The target was the Plus3 domain of human RNA polymerase-associated protein RTF1 homolog: VSLPEELNRVRLSRHKLERWCHMPFFAKTVTGCFVRIGIGNHNSKPVYRVAEITGVVETAKVYQLGGTRTNKGLQLRHGNDQRVFRLEFVSNQEFTESEFMKWKEAMFSAGMQLPTLDEINKKELSIKEALN

The starting design was a 64-residue minibinder: QLSEAQLDRFISWFFRNVDFDADDAEEFLGYDPDEAPSTPEERALARGWNAHFQRNVARWLAEQ

The predicted pose of the binder on its target:
């Protein structure tokens, strides 16, 4: 991929994750998708990063996610770094160009290849099939 | 206070070292980083979110 809108095709919003987190295929469906994950605030601005979902795990505690409760967390990868995040910190908004460029830099530094458009197309189709 | 380069290095460290499933995240449960806080409850969550971030920046700086 070379543009943020190409990756946004397989971005999952917090709203979608909230709707899907109780589905029997949740882990299979969301693994390989991407999220915009909230990290914190810096200089009174929210800080987000692009991350790939590499797995679904159980959190130590059940927590509130919108109108539901869940114990699911996402194993997220940004370049060579990986950590579990609760679903609540996933943004509903699309990646910015700056965030996309930071992710590409992280992937390059880690010696990793970016997803191809063919891989994006296949994942997007697999999501549509899982929802039907 | 952090430069852009420092912020990038902090975030890499943050991904490796900070667990949002830990007890210290409880003060901002329900915080929505996508929206500006507008109620007293939302502002309290935002303060917890910011405090959590700042504690981790301080931890990172101490390790430098």
């Amino acid at each position: 991929v070379s543009l943020p809108e190409e990756l946004n095709r397989v971005r999952l919003s917090r709203h979608k994750l909230e709707r899907w987190c109780h589905m029997p295929f949740f882990a299979k469906t969301v693994t390989g998708c991407f999220v915009r994950i909230g990290i914190g605030n810096h200089n009174s601005k929210p800080v987000y990063r692009v991350a790939e979902i590499t797995g679904v795990v159980e959190t130590a505690k059940v927590y509130q996610l919108g109108g539901t409760r869940t114990n699911k967390g996402l194993q997220l990868r940004h370049g060579n770094d990986q950590r579990v995040f609760r679903l609540e910190f996933v943004s509903n908004q699309e990646f910015t160009e700056s965030e996309f460029m930071k992710w590409k830099e992280a992937m390059f530094s880690a010696g990793m290849q970016l997803p191809t458009l063919d891989e994006i197309n296949k994942k997007e189709l697999s999501i549509k099939e899982a929802l039907n | 206070q952090l430069s852009e380069a420092q912020l990038d290095r902090f975030i890499s460290w943050f991904f490796r070292n900070v667990d949002f499933d830990a007890d210290d995240a409880e003060e901002f449960l329900g915080y929505d980083p996508d929206e500006a806080p507008s109620t007293p409850e939302e502002r309290a969550l935002a303060r917890g979110w910011n405090a959590h971030f700042q504690r981790n920046v301080a931890r990172w700086l101490a390790e430098q």

The site consisted largely of target strands, with hydrophobic side chains (I39, Y48, L76, F85 and the helical F89) among charged ones (R14, R49, K61, D81, R83, R86). The binder met it with three helices and their adjoining loops. All structures here were modeled, so read every effect on binding as a prediction rather than a measurement. Each mutant was made from, and compared with, the best binder so far, called the parent sequence.

The first mutant combined F to W at position 15 with L to E at position 29, and predicted binding was improved. In helix 1, F15 had rested against target I39, L76, H78, D81 and F85. The larger indole also reached I37, R49, A51, Q82 and R83 and hydrogen-bonded to the L76 backbone. Loop residue L29 had only grazed the target, whereas glutamate lay against target Y63 and bonded to the Q64 backbone. Either replacement could have been responsible, and both were carried forward.

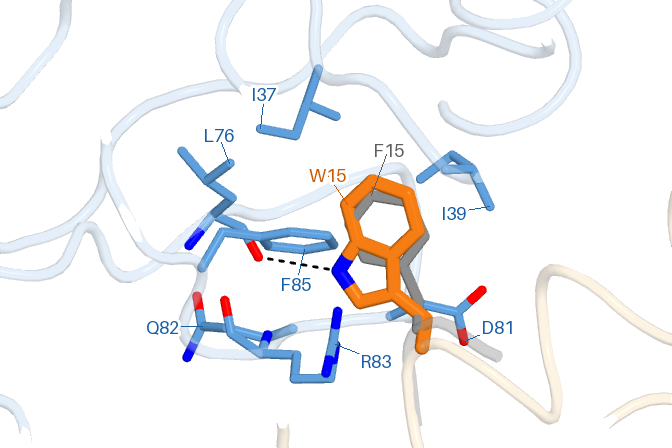
F to W at position 15, with the old side chain gray, the new one orange, and target residues including I37, I39, L76 and F85 blue. Here and below, any dashes link polar atoms that lie close in one sampled model; the text follows the consensus of the predictions, so the two can differ.

R to N at position 16 left predicted binding essentially unchanged. This helix 1 arginine had formed a salt bridge with target D81, and asparagine made a hydrogen bond instead, suggesting that a neutral polar partner was enough. The parent sequence kept R16.

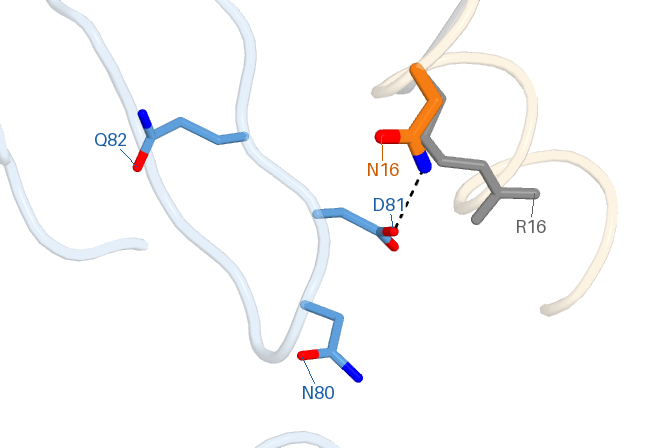
R to N at position 16, beside target N80, D81 and Q82.

With P to I at position 33, predicted binding was stronger. Like proline, isoleucine in this loop leaned on target Y48 and hydrogen-bonded to it through the binder backbone, but it also reached target F89. Spanning both aromatic rings plausibly buried more hydrophobic surface. Although binder D34 lost its own backbone bond to Y48, I33 entered the parent sequence.

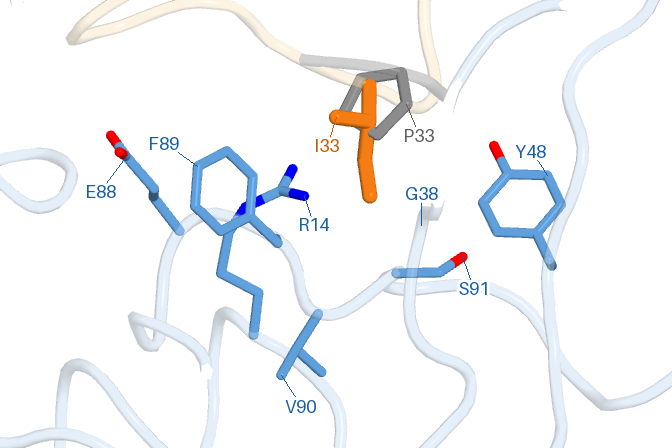
P to I at position 33, near target Y48, F89 and S91.

Pairing W to F at position 15 with E to D at position 26 made little difference to predicted binding. Phenylalanine lost touch with target I37, I39, R77, Q82 and R83. In helix 2, aspartate kept the salt bridge to target K61 and added one to R86, so a gain may have offset a loss. Neither replacement was kept.

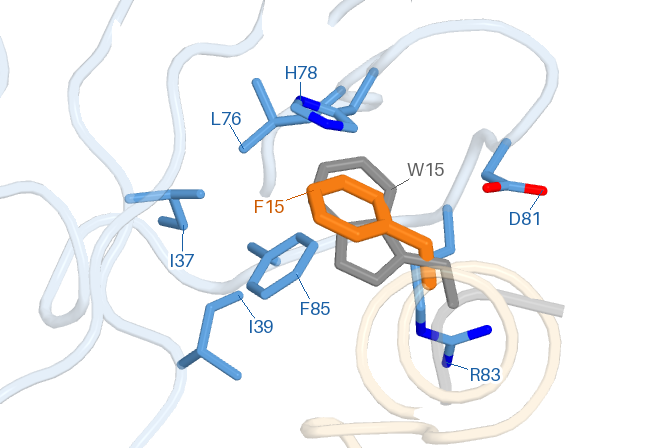
W to F at position 15, among target I37, I39, L76, H78 and F85.

After I to V at position 33, predicted binding was about the same. Valine preserved the contacts with target Y48 and F89 and also touched G38 and S91, so the smaller branched side chain seemed adequate here. I33 stayed.

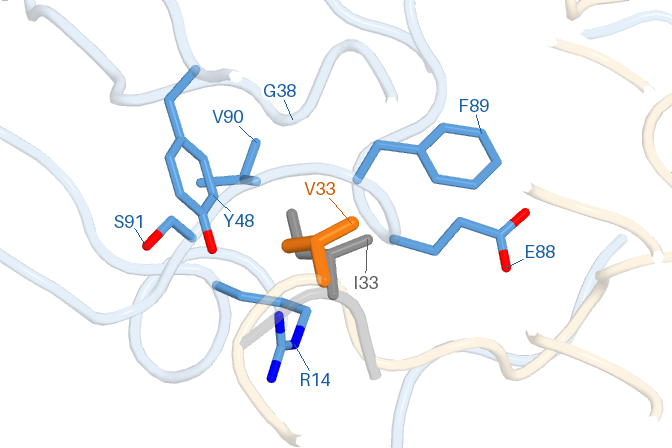
I to V at position 33, with target G38, Y48, F89 and S91.

The mutant with F to P at position 20 was expected to be a stronger binder. In the loop after helix 1, phenylalanine had touched target T59 and V84, while proline sat against R83 and V84. Nearby, binder D19 gained a backbone hydrogen bond to target R83, and binder D23 and D24 reached target F89 and R86, respectively, although binder E29 lost its contacts. Proline restricts the backbone and may have favored a better-fitting loop shape. P20 was adopted.

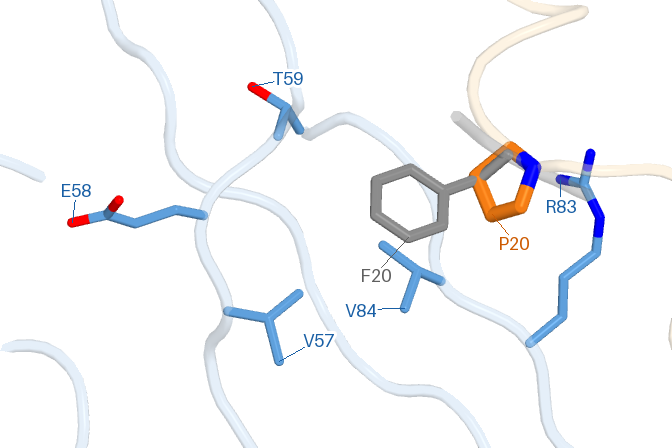
F to P at position 20, near target T59, R83 and V84.

For I to H at position 33, predicted binding was effectively unchanged. Histidine retained the contacts with target Y48 and F89 and added hydrogen bonds to R14, Y48 and the E88 backbone. Those bonds may only have repaid the cost of taking a polar ring out of water, and binder W15 and W49 both lost contact with target I39. Isoleucine was retained.

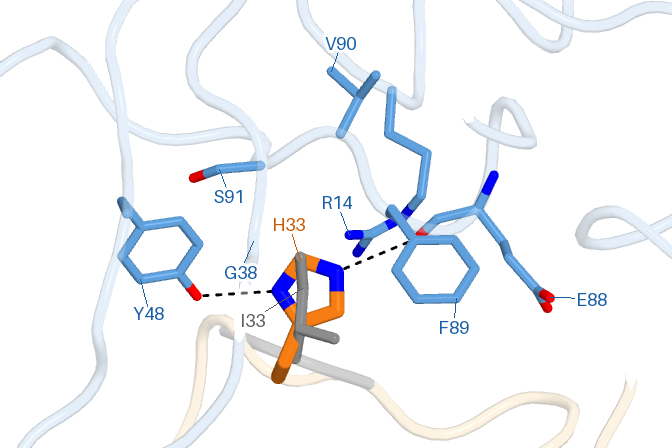
I to H at position 33, with target R14, Y48, E88 and F89.

When W to F at position 15 was combined with I to V at position 33, predicted binding was much weaker. Phenylalanine gave up target I37 and R77 but gained R49 and a backbone bond with R83, while valine still met target Y48 and F89. Binder D19 and P20 lost their contacts with target R83. These shifts did not readily explain so large a drop. Both replacements had been tolerated in separate mutants before P20 arrived, so the combination or the altered loop may have mattered. Both were discarded.

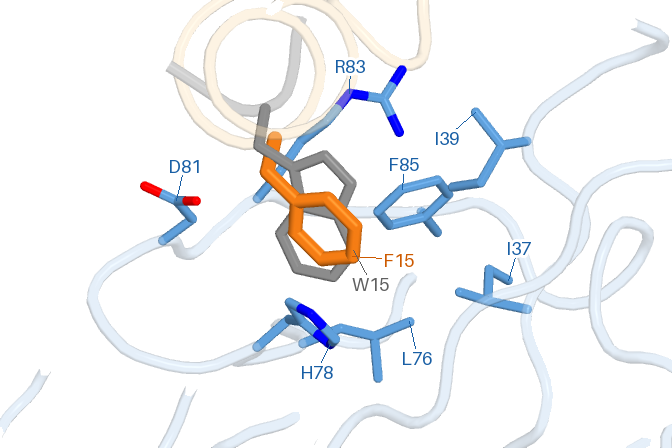
W to F at position 15, with target I37, I39, R83 and F85.

The next mutant carried W to F at position 15, P to F at position 20, D to E at position 23 and W to R at position 49, and predicted binding was sharply reduced. F15 no longer reached target I37, L76 or R77, and F20 exchanged target R83 for T59, F85 and R86. In helix 2, D23 had engaged target R83, R86 and F89, but glutamate found no lasting partner. In helix 3, arginine hydrogen-bonded to the target backbone at G38 and I39, where tryptophan had laid its ring. Lost hydrophobic packing was a plausible cause, though no single replacement could be blamed. The parent sequence stood.

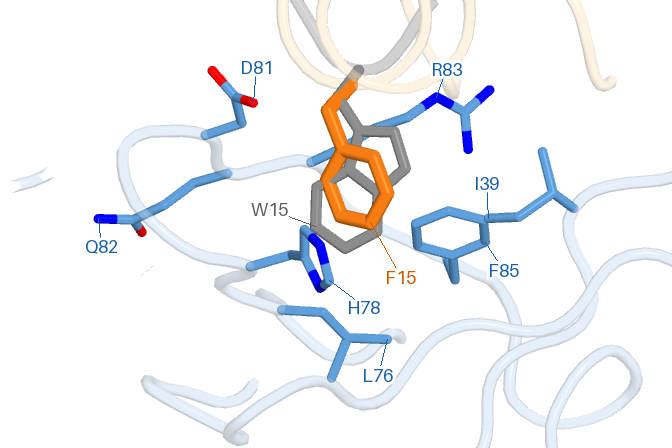
W to F at position 15, near target I39, L76, H78 and F85.

E to D at position 26 together with W to Y at position 49 left predicted binding about level. E26 had no stable partner in this parent sequence, whereas aspartate formed salt bridges with target K61 and R86. Tyrosine traded packing against target G38 and I39 for contact with N41 and a hydrogen bond to the G40 backbone. Elsewhere, binder L2 slipped off target H42. Neither replacement was carried forward.

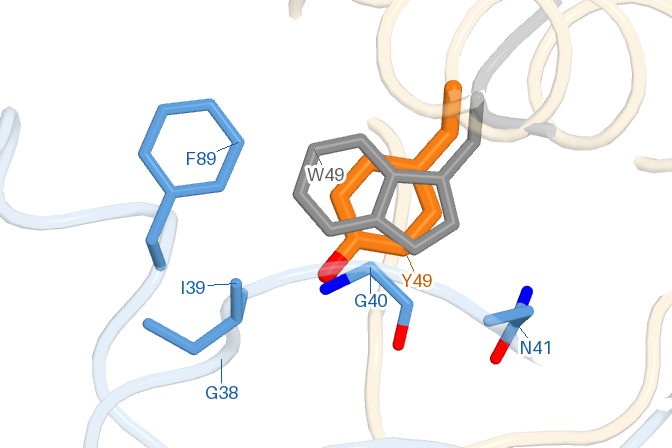
W to Y at position 49, beside target G38, I39, G40, N41 and F89.

A to V at position 25 had no appreciable effect on predicted binding. Either side chain at this helix 2 position only brushed target R86, consistent with a place at the edge of the interface. Alanine remained.

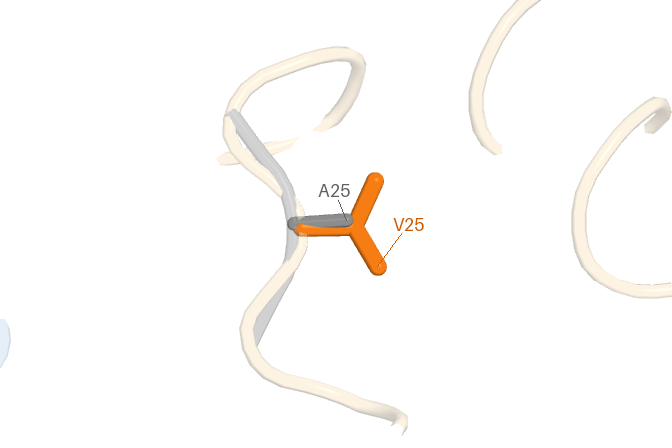
A to V at position 25, with no target residue close enough to be drawn.

Combining I to V at position 11, A to V at position 25, G to A at position 48 and W to Y at position 49 gave stronger predicted binding. In helix 1, V11 kept isoleucine's contacts with target I39 and R49. V25 now rested against target R86, and Y49 again bonded to the target G40 backbone while touching N41 and F89. Position 48 made no lasting target contact either way, though alanine generally stabilizes a helix better than glycine does. This mutant could not apportion the credit, and all four replacements joined the parent sequence.

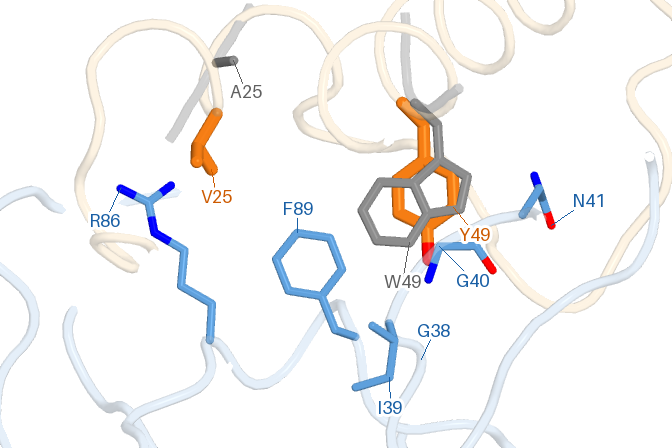
W to Y at position 49 and A to V at position 25, with target G40, N41, R86 and F89.

With E to L at position 29, predicted binding was slightly reduced. Leucine still touched target Q64 but lost Y63 and the hydrogen bond to the Q64 backbone, which a hydrocarbon side chain cannot make. That suggested a modest contribution from glutamate, and E29 was kept.

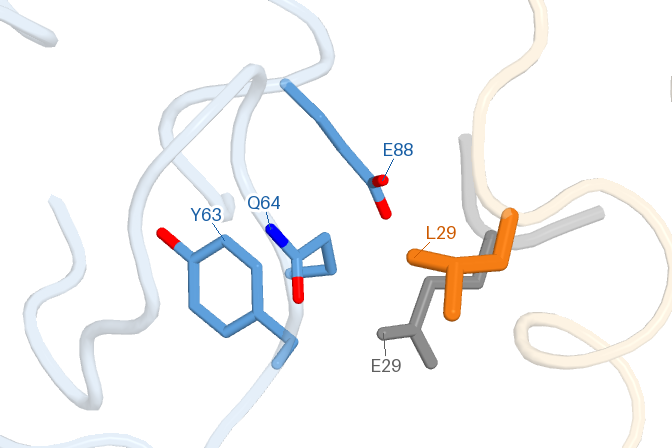
E to L at position 29, near target Y63, Q64 and E88.

A mutant with F to Q at position 14, W to L at position 15, E to R at position 26 and Y to Q at position 49 was expected to be a far weaker binder. In helix 1, F14 had covered target I39, R83 and F85, whereas glutamine only bonded to the I39 backbone. Leucine's packing shrank to target D81 and F85, and Q49 lost target F89. R26 gave up the salt bridge with target K61 and put positive charge near R86. Both the removal of aromatic rings and charge repulsion probably contributed. None of these replacements was retained.

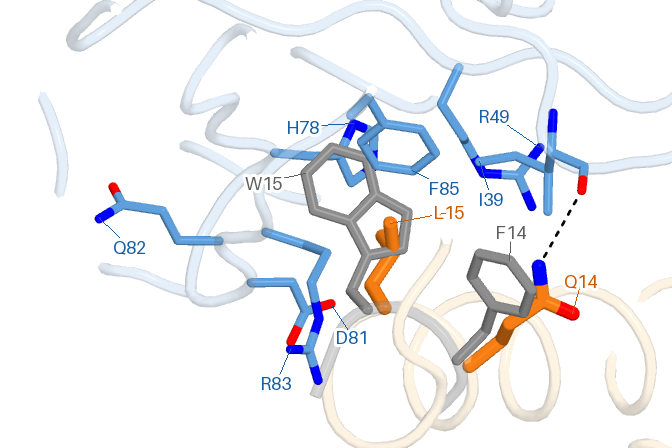
W to L at position 15 and F to Q at position 14, among target I39, D81, R83 and F85.

W to F at position 15, V to A at position 18, P to F at position 20 and E to F at position 29 together greatly reduced predicted binding. F15 lost target I37, R77 and R83. In the loop, A18 touched target R83 but lacked valine's backbone bond to it, and F20 left R83 to spread toward T59, F85, R86 and F89. F29 kept target Y63 but lost the Q64 backbone bond. The added aromatic contacts apparently could not make up for these losses, and the parent sequence was left as it was.

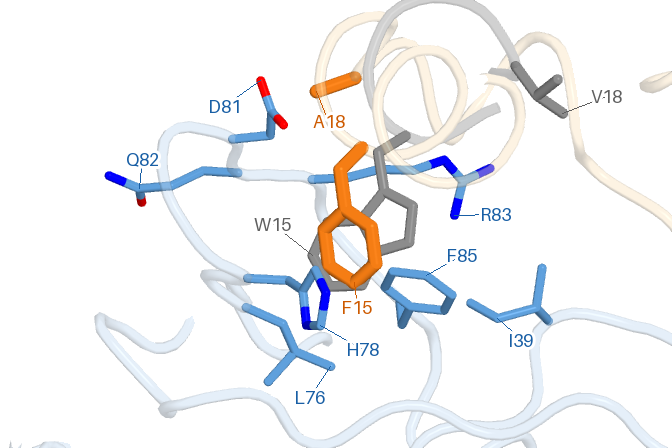
W to F at position 15 and V to A at position 18, with target I39, H78, Q82 and R83.

Following D to S at position 8, predicted binding was practically unchanged. This helix 1 aspartate had formed salt bridges with target R49 and K102, while serine offered only a hydrogen bond to K102. The charge pairs may have been worth little because water competes for them. D8 stayed in place.

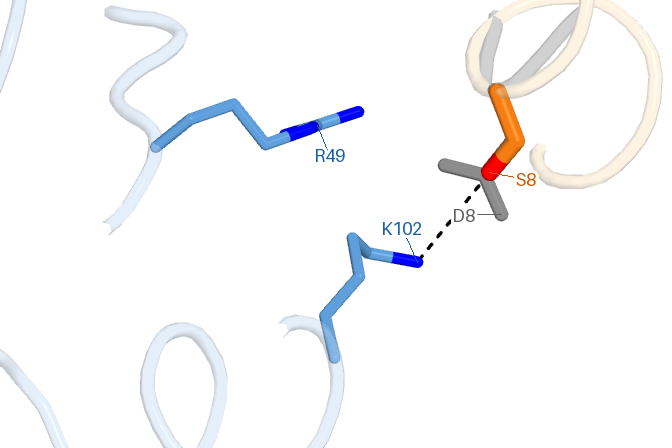
D to S at position 8, beside target R49 and K102.

W to F at position 15, made alone, left predicted binding much the same. The smaller ring lost target I37, I39, L76 and R77 but held on to H78, D81, Q82, R83 and F85. Tryptophan's extra reach therefore seemed dispensable in this background, although the parent sequence kept it.

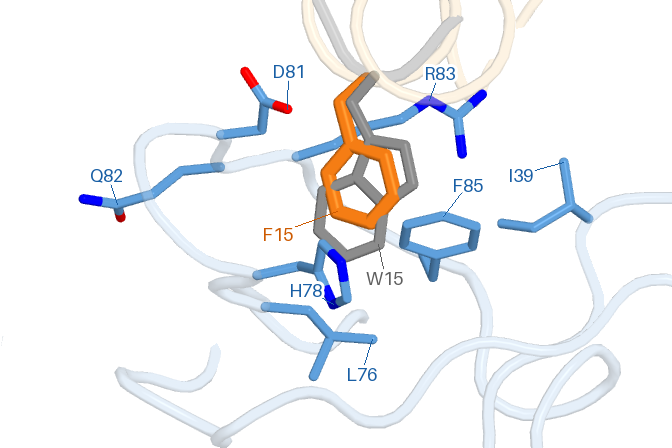
W to F at position 15, with target H78, D81, Q82, R83 and F85.

Y to W at position 49 made predicted binding weaker. Tryptophan regained target G38 and I39 but lost N41 and the G40 backbone bond, and binder D21 and V25 lost their contacts with target R86. Tyrosine had brought no net gain when paired earlier with D26, so its advantage may have depended on the surrounding residues. Y49 was retained.

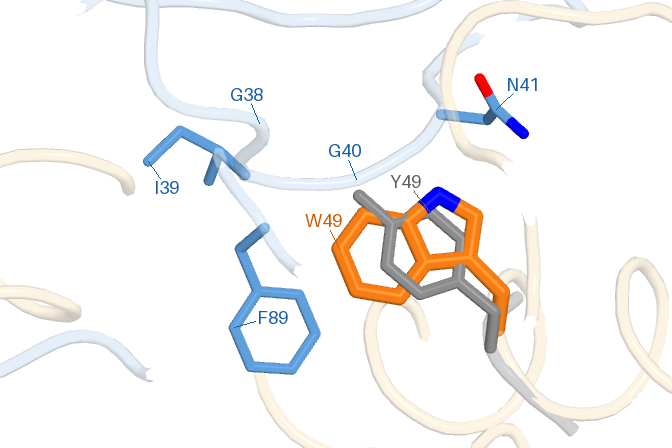
Y to W at position 49, near target G38, I39, G40, N41 and F89.

With E to M at position 26 and F to N at position 53, predicted binding was roughly unchanged. Methionine exchanged the salt bridge to target K61 for packing against Y63. In helix 3, asparagine lost target I39 but stayed against G40 and H42 and bonded to the N41 backbone. The new contacts may have balanced the lost ones, and neither replacement was adopted.

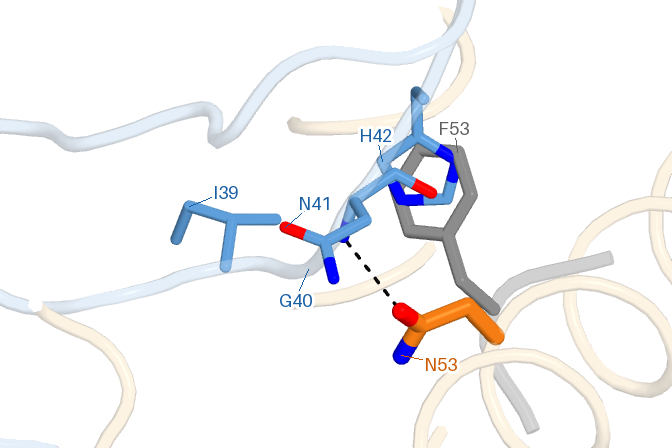
F to N at position 53, beside target I39, G40, N41 and H42.

The best design overall was the twelfth mutant, which differed from the start by V11, W15, P20, V25, E29, I33, A48 and Y49. Its interface was modeled with confidence, and it was expected to be a much stronger binder than the starting design: QLSEAQLDRFVSWFWRNVDPDADDVEEFEGYDIDEAPSTPEERALARAYNAHFQRNVARWLAEQ

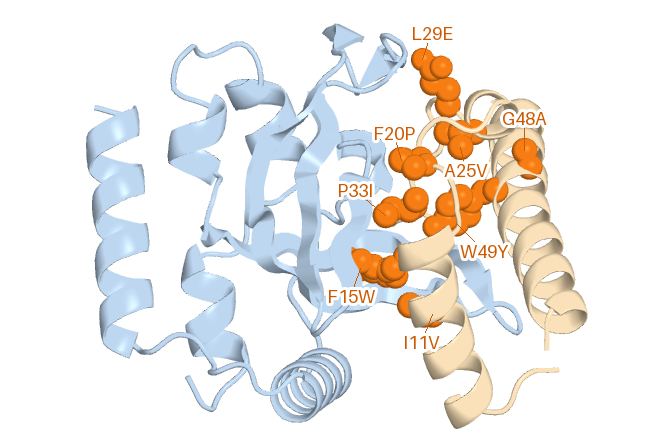
The whole final complex, with the target pale blue, the binder pale orange, and side chains that differ from the start as orange spheres.

For this target, the predictions favored an aromatic center, with binder F14 and W15 over target I39, R83 and F85. Phenylalanine could stand in at position 15 as a lone replacement, but every large drop involved losing W15 along with other changes. Around that center, they favored proline at position 20 against target R83 and V84, a branched hydrophobic residue at position 33 across target Y48 and F89 (histidine was also tolerated), and, in the final background, tyrosine at position 49 to pack and hydrogen-bond at target G40. Glutamate at position 29 offered a small predicted benefit at the target Q64 backbone.

The salt bridges from binder positions 8, 16 and 26 looked replaceable, and extra contacts alone did not ensure stronger predicted binding. The predictions argued against stripping several aromatic residues at once, against giving up P20 and W15 together and, more tentatively, against placing positive charge beside target K61 and R86.